The starting design is a 69-residue minibinder that lays an extended N-terminal loop and its first helix against the plasmid stabilization system protein ParE from Gracilimonas.

Target sequence: MDDHNFSVRLTEESKENYQQIKTYLISEFGVQVFNFFSEKFLGSLSLISVNPHLFPVFDKAKNIHKAVIRKEVSIFYEINEKENEVIILSIFDNRKDTPDF

Starting binder sequence: MKLNLENLFDDVEDQIIVASFQLRQYAKALRRQLRENGKPDPEDAREYKRIARRYKRLLKEYERQLRAQ

Structure prediction before any mutation:
Amino acid sequence: MDDHNFSVRLTEESKENYQQIKTYLISEFGVQVFNFFSEKFLGSLSLISVNPHLFPVFDKAKNIHKAVIRKEVSIFYEINEKENEVIILSIFDNRKDTPDF
Amino acid sequence: MKLNLENLFDDVEDQIIVASFQLRQYAKALRRQLRENGKPDPEDAREYKRIARRYKRLLKEYERQLRAQ
Repeated sequence: MDDHNFSVRLTEESKENYQQIKTYLISEFGVQVFNFFSEKFLGSLSLISVNPHLFPVFDKAKNIHKAVIRKEVSIFYEINEKENEVIILSIFDNRKDTPDF
Repeated sequence: MKLNLENLFDDVEDQIIVASFQLRQYAKALRRQLRENGKPDPEDAREYKRIARRYKRLLKEYERQLRAQ
């Protein structure tokens, strides 16, 4: 089994998505809830880094994959196999509209 | 084990959160390795020490940013 270690990068949009979730969780539920979310988020990114194909394809034509955190938050990403890089496109609250790619 | 997460965020505070997460994951792995194999994986032990040094540097940088405000 090849040990492919993909670098992970957030787009400016996904960084903004993360900050909005952070602000929302801290303001509505407190820092402990945000800490739990951040643990799961970073855990998901670690799994993606080790095996980017672990999570299902969301849009085959655009090569977008979807990882879900606790049924509530989705991570949408693409894989750049040539550069050994995963690009996090957006981070979305599943109870809202699916992001427009 | 290699957690390639160090470039996720520009904000020092978020980089500290990432480094803290990495240290916890490596500490868990090293404890398991010691228990099960009698010794740590030397690559994981080196990475833990590297991330620990980075964590300390990030804390100092954060303190400098706070004093500059």

The binder's loop follows a target strand and the neighboring helices, with L5, L8 and F9 among hydrophobic residues and D10 paired with target K15. In the binder's helix, D14 meets target Q19 and K22, while I17, V18 and F21 rest on the stretch from target F34 to G43. Every structure and every effect on binding described here comes from computation, not experiment. Each mutant is built on the running best and compared with it.

L5F seems not to matter for predicted binding. Leucine at this loop position touches target L45, and phenylalanine also reaches V8 and S46. The broader contact brings no clear gain, so the starting design stays.

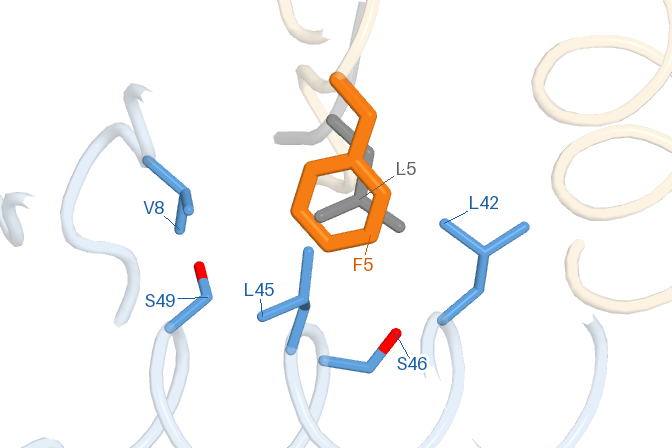
L5F beside target V8, L45 and S46, with the old side chain gray, the new one orange and target residues blue, as in all the close-ups. Here and below, any dashes link polar atoms that lie close in one sampled model; a bond that most other predictions lack is treated as absent in the text.

The binder bearing F9M/D14Q is predicted to fall far short of the running best, and it cannot be placed reliably on the target. F9 had rested against target L10 and Y18, while D14 made a hydrogen bond to Q19 and a salt bridge to K22. Losing the ring, the charge or both could be responsible.

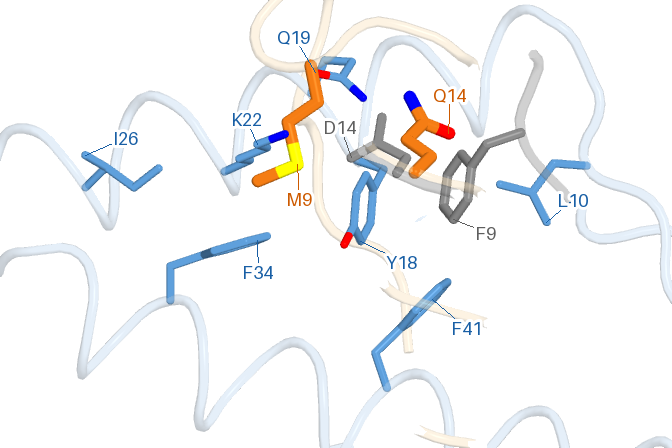
F9M/D14Q laid onto the earlier design's pose, near target L10, Y18, Q19 and K22.

The L3I/E13L variant is expected to lose affinity. Isoleucine keeps the contact that binder L3 makes with target S46. In the helix, E13 only grazed target K22, and leucine finds no lasting partner. Removing an acid near that lysine may matter, but the two substitutions cannot be separated.

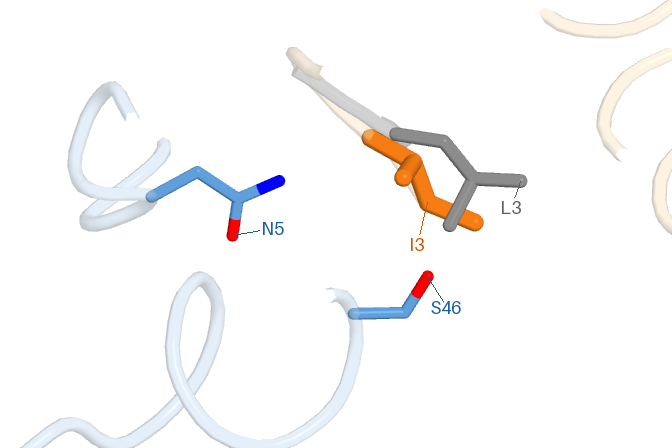
L3I beside target N5 and S46.

Under N4Q/E13D, the modelled interface becomes stronger. The shorter aspartate forms a salt bridge with target K22, which glutamate hardly reached. Meanwhile, binder position 4 loses its contact with target S7, and binder L5 leaves target L45. The salt bridge is the likeliest source of the gain, though this pair cannot establish that. Both substitutions enter the running best.

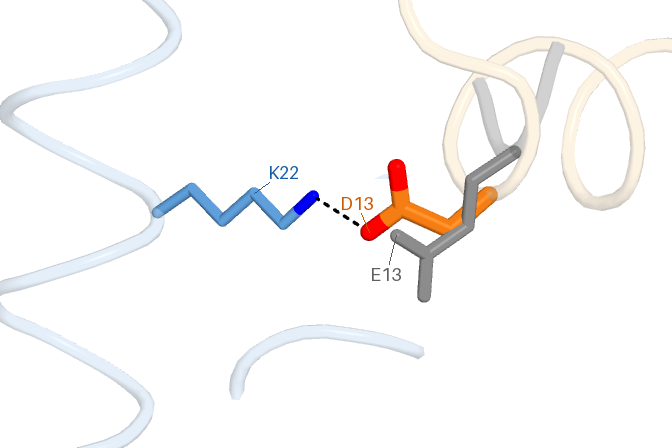
E13D beside target K22.

Predicted binding of the L3I/D13E variant is impaired. Binder L3 only brushes target N5 in the current model, and isoleucine settles against S46. Glutamate at position 13, however, gives up the salt bridge to target K22, which plausibly outweighs the new contact.

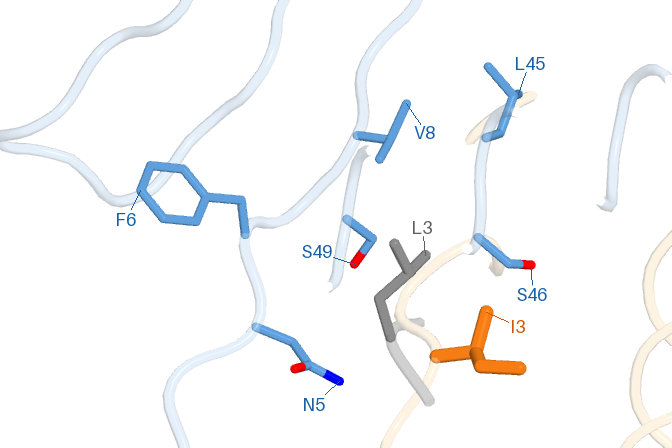
L3I among target N5, V8, L45 and S46.

I17L/Q25F seems to help predicted binding. Leucine lies against target F34 as isoleucine did, and neither residue at binder position 25 holds a stable contact. The visible gain is nearby, where binder F21 now reaches target S46. Leucine generally suits a helix better than isoleucine, and the helix may sit a little differently, but neither substitution can take the credit alone. Both are carried forward.

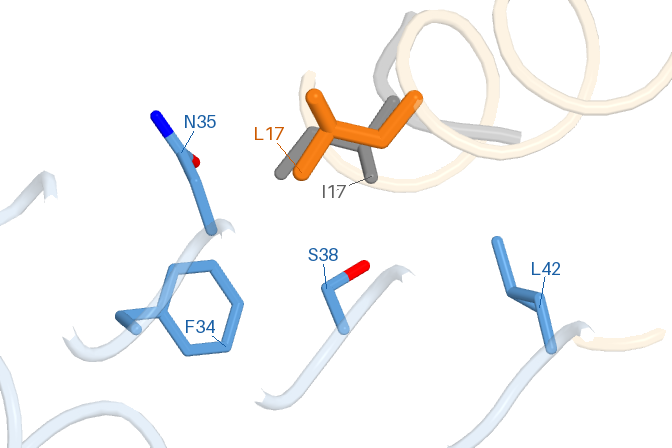
I17L near target F34, N35, S38 and L42.

The binder bearing M1R underperforms the running best in the prediction. Methionine covers target V50, whereas arginine lies against N5. Exchanging a hydrophobic contact for a charged side chain at a polar site probably secures the end of the loop less well.

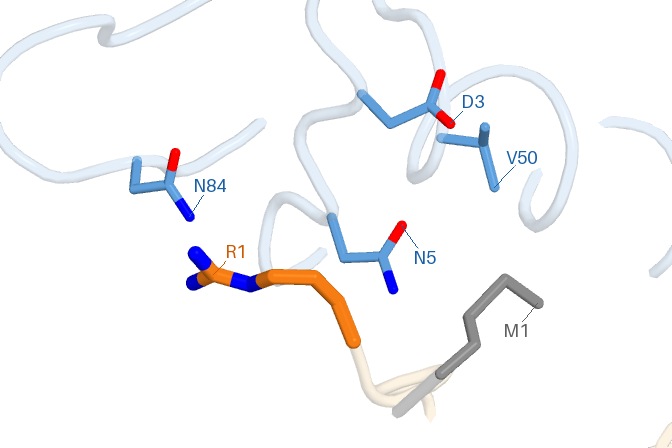
M1R with target D3, N5, V50 and N84.

The Q4F/L8S variant is expected to lose a great deal of affinity. Phenylalanine touches target S7, as Q4 does in the current model. Binder L8 had nestled among target V8, L10 and L45, and the small, polar serine makes only glancing contact. The salt bridge from binder D10 to target K15 also disappears. New contacts from binder L5 to target L45 and from binder D14 to target Y18 do not compensate, which suggests that the vacated hydrophobic site is costly.

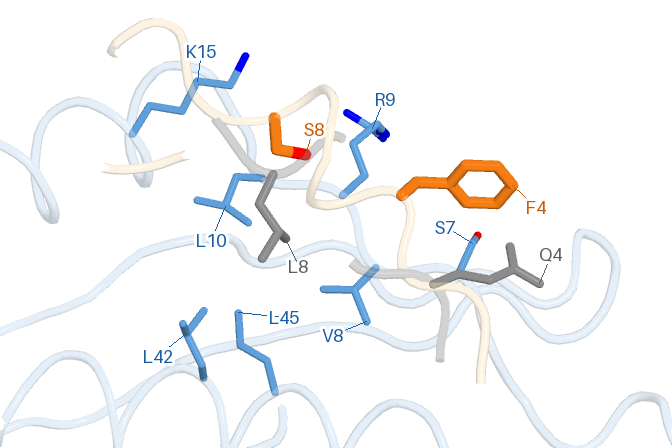
Q4F/L8S near target S7, V8, L10, K15 and L45.

Under K2D, the predicted interface becomes much weaker. Binder K2 makes a backbone hydrogen bond to target N5, and aspartate keeps no dependable contact. Since either residue has the backbone for this bond, the effect is presumably indirect, with the reversed charge perhaps shifting the end of the loop.

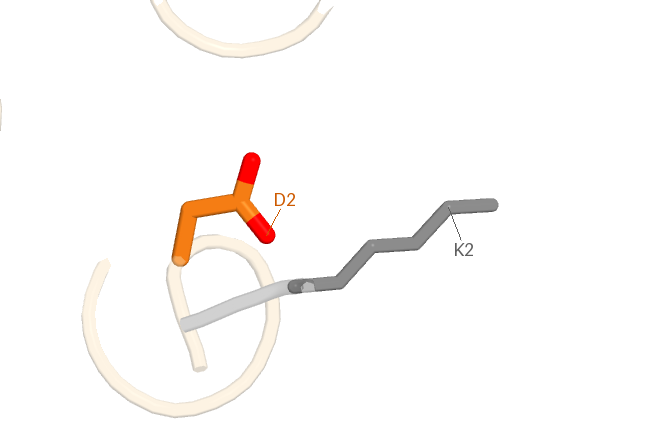
K2D with the old binder laid onto the new pose and no target residue close enough to be drawn.

Modelled binding of the L8W/D10E variant is severely impaired, and no trustworthy bound structure emerges. Tryptophan may be too large for the space leucine occupies among target V8, L10 and L45. The longer glutamate could also disturb the salt bridge that binder D10 makes with target K15.

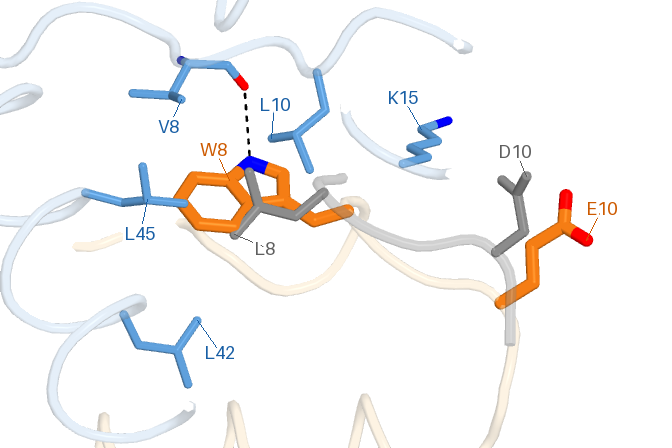
L8W/D10E near target V8, L10, K15 and L45.

M1L/L3K seems to hurt predicted binding badly. Binder position 1 moves from target V50 to S46, the residue that binder L3 had covered, and the new lysine finds no stable partner. The backbone hydrogen bond from binder K2 to target N5 goes too, so the whole tip of the loop appears displaced.

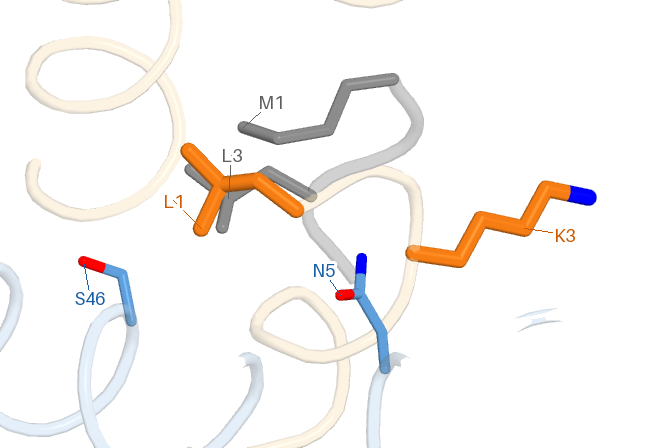
M1L/L3K near target N5 and S46, with the old binder laid onto the new pose.

The binder bearing D13E is predicted to do worse than the running best. The salt bridge to target K22 fades to a marginal contact, this time with no other substitution involved. Both acids carry the same charge, so the extra methylene apparently misplaces the carboxylate. This supports D13 as a contributor to the earlier gain from N4Q/E13D.

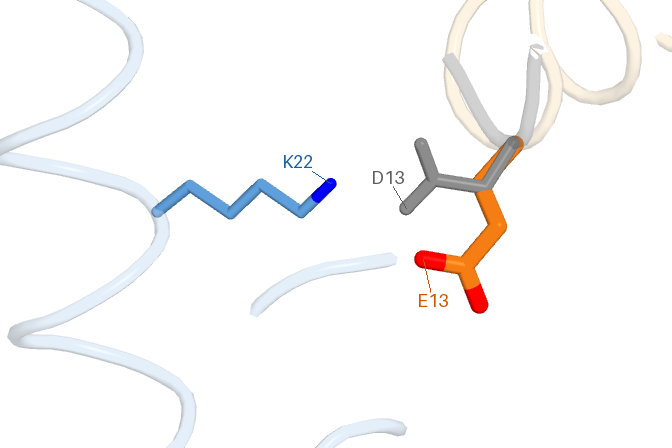
D13E beside target K22.

The L8A variant is expected to lose much of its affinity. Alanine scarcely reaches target V8 and L10 and leaves L45 altogether. Other contacts appear: binder Q4 forms a backbone hydrogen bond with target V8, binder L5 meets target L45, and binder F9 meets target F41. That these fail to offset a single truncation marks L8 as a likely anchor.

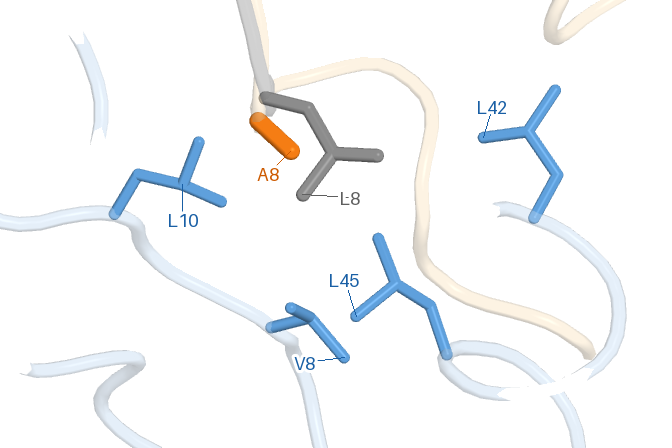
L8A among target V8, L10, L42 and L45.

Under L3F, the computed interface weakens sharply. Phenylalanine does not keep leucine's contact with target S46, and binder K2 again loses its backbone hydrogen bond to target N5. The ring probably fits poorly here, so hydrophobicity alone is not enough.

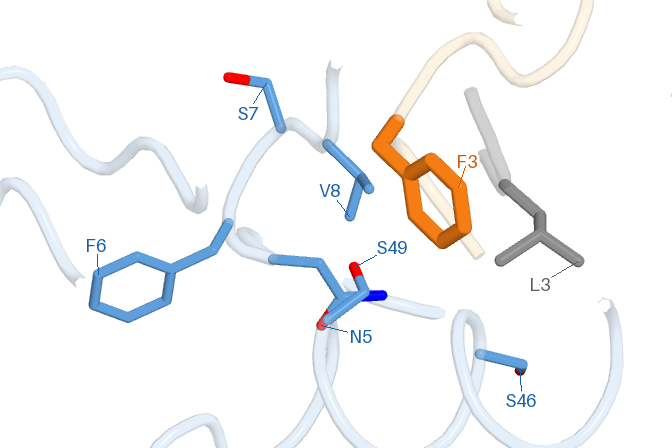
L3F near target N5, S7, V8 and S46, with the old binder laid onto the new pose.

Predicted binding of the Q4N/D13E variant is greatly impaired. Asparagine keeps the contact with target S7 and adds hydrogen bonds to the backbone of N5 and V8, while binder L5 regains target L45. Glutamate again loses the salt bridge to target K22. The drop exceeds that of D13E alone, hinting that Q4 is preferable in this background, although the contacts do not explain why.

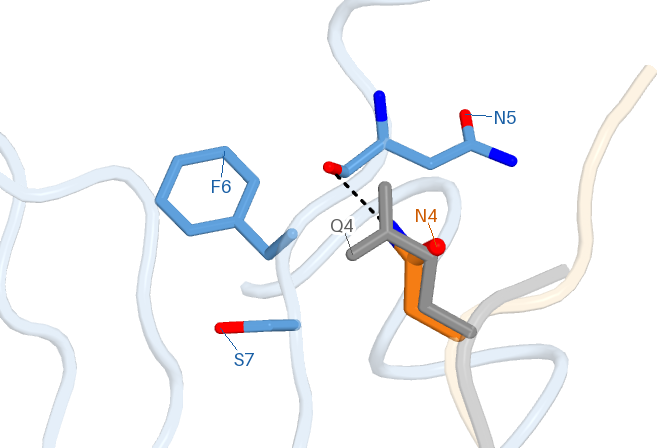
Q4N beside target N5, F6 and S7.

F21I seems to hurt predicted binding severely, leaving the binder without a reliable placement. Binder F21 lies across target L42, G43 and S46. Glycine leaves an open patch on a helix that a flat ring can cover, and the shorter, branched isoleucine probably cannot do the same.

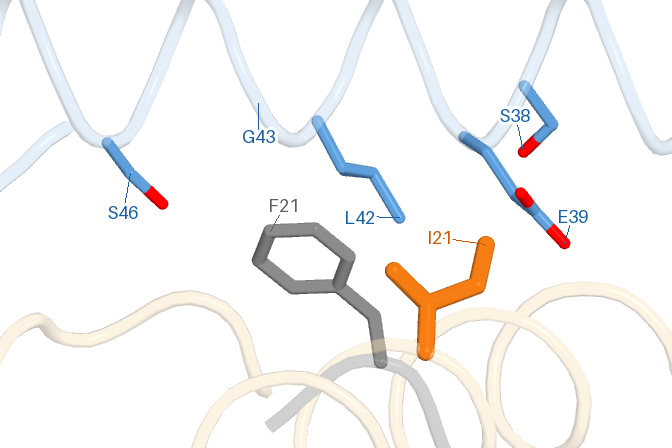
F21I near target L42, G43 and S46.

The binder bearing L5F is predicted to outperform the running best. In this background L5 touches only target V8, and phenylalanine extends across V8, L45 and S46. The same substitution was neutral in the starting design, where leucine already reached L45, so its value may now lie in restoring that contact. F5 joins the running best.

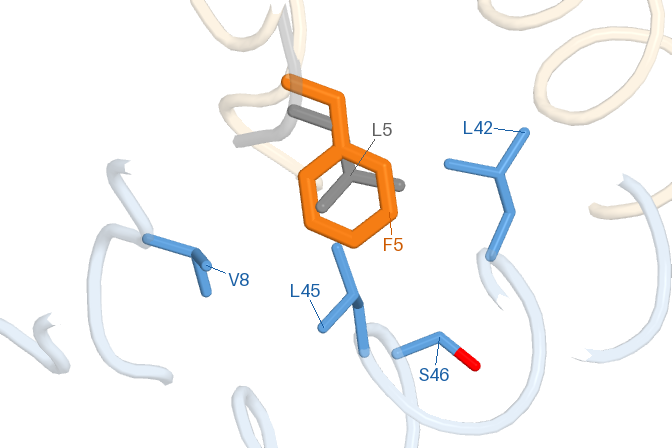
L5F among target V8, L42, L45 and S46.

The D13H/D14W variant is expected to lose affinity heavily, and its position on the target becomes uncertain. Both binder aspartates had formed salt bridges with target K22, and D14 also hydrogen-bonded to Q19. The replacements remove the negative charge and add bulk, and either could disrupt this polar site.

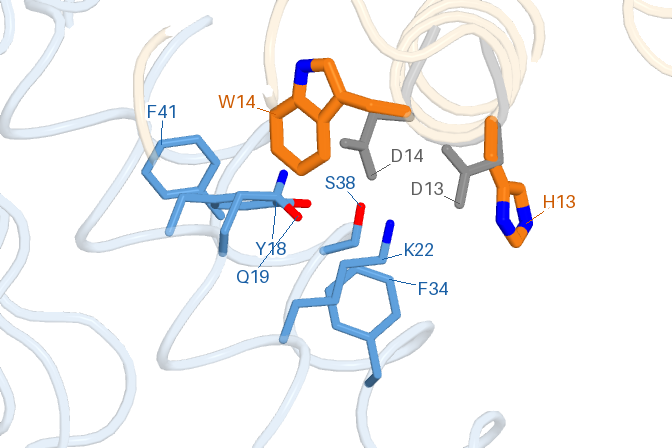
D13H/D14W laid onto the earlier design's pose, near target Y18, Q19, K22 and F34.

Under F21Y/F25L, the modelled interface becomes far weaker. Tyrosine retains target L42 and G43 but exchanges S46 for E39, while binder position 25 only skims S46 with either side chain. Binder F9 gains target F41, and binder M1 loses target V50. The added hydroxyl may shift the ring's seating, but a contribution from F25L cannot be excluded.

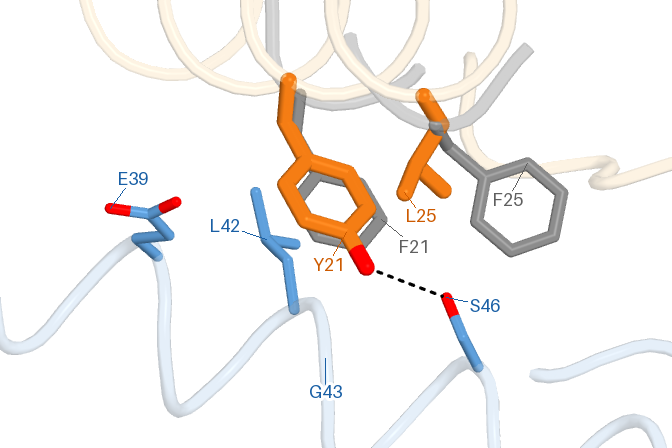
F21Y/F25L near target E39, L42, G43 and S46.

The best design overall carries N4Q/L5F/E13D/I17L/Q25F. It is predicted to bind far better than the starting design, and its interface is modelled with confidence.

Final binder sequence: MKLQFENLFDDVDDQILVASFQLRFYAKALRRQLRENGKPDPEDAREYKRIARRYKRLLKEYERQLRAQ

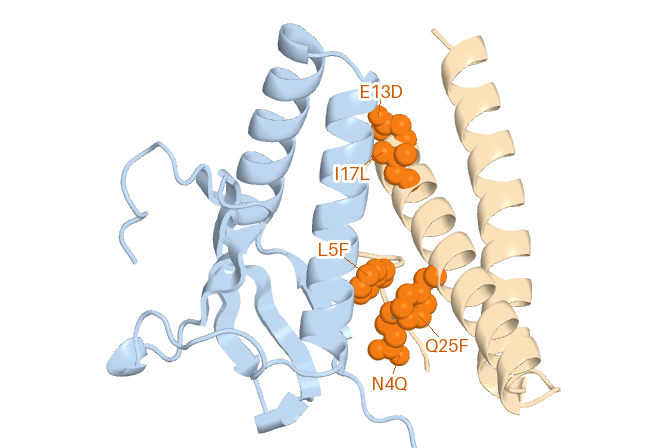
The final complex, with the target pale blue, the binder pale orange and the side chains that differ from the start as orange spheres.

For this target, the predictions favor a binder with closely fitted hydrophobic side chains in both loop and helix. The clearest cases are leucine at position 8, among target V8, L10 and L45, and phenylalanine at 21, over target L42, G43 and S46. Phenylalanine at 5 adds coverage in the final background. Binder F9 against target L10 and Y18, L17 against F34 and V18 against L42 complete the surface, though none is tested alone. The same caveat applies to keeping Q4 and F25.

The predictions also favor acids facing the target's lysines, with aspartate over glutamate at binder position 13. Binder D14 shares target K22, and binder D10 pairs with K15 despite lying near the like-charged E12. At the tip of the loop, binder M1, K2 and L3 are best kept to hold target V50, N5 and S46. The changes to avoid are shrinking L8, replacing the ring at 21, stripping the acids near target K22, and introducing arginine at 1, aspartate at 2 or phenylalanine at 3.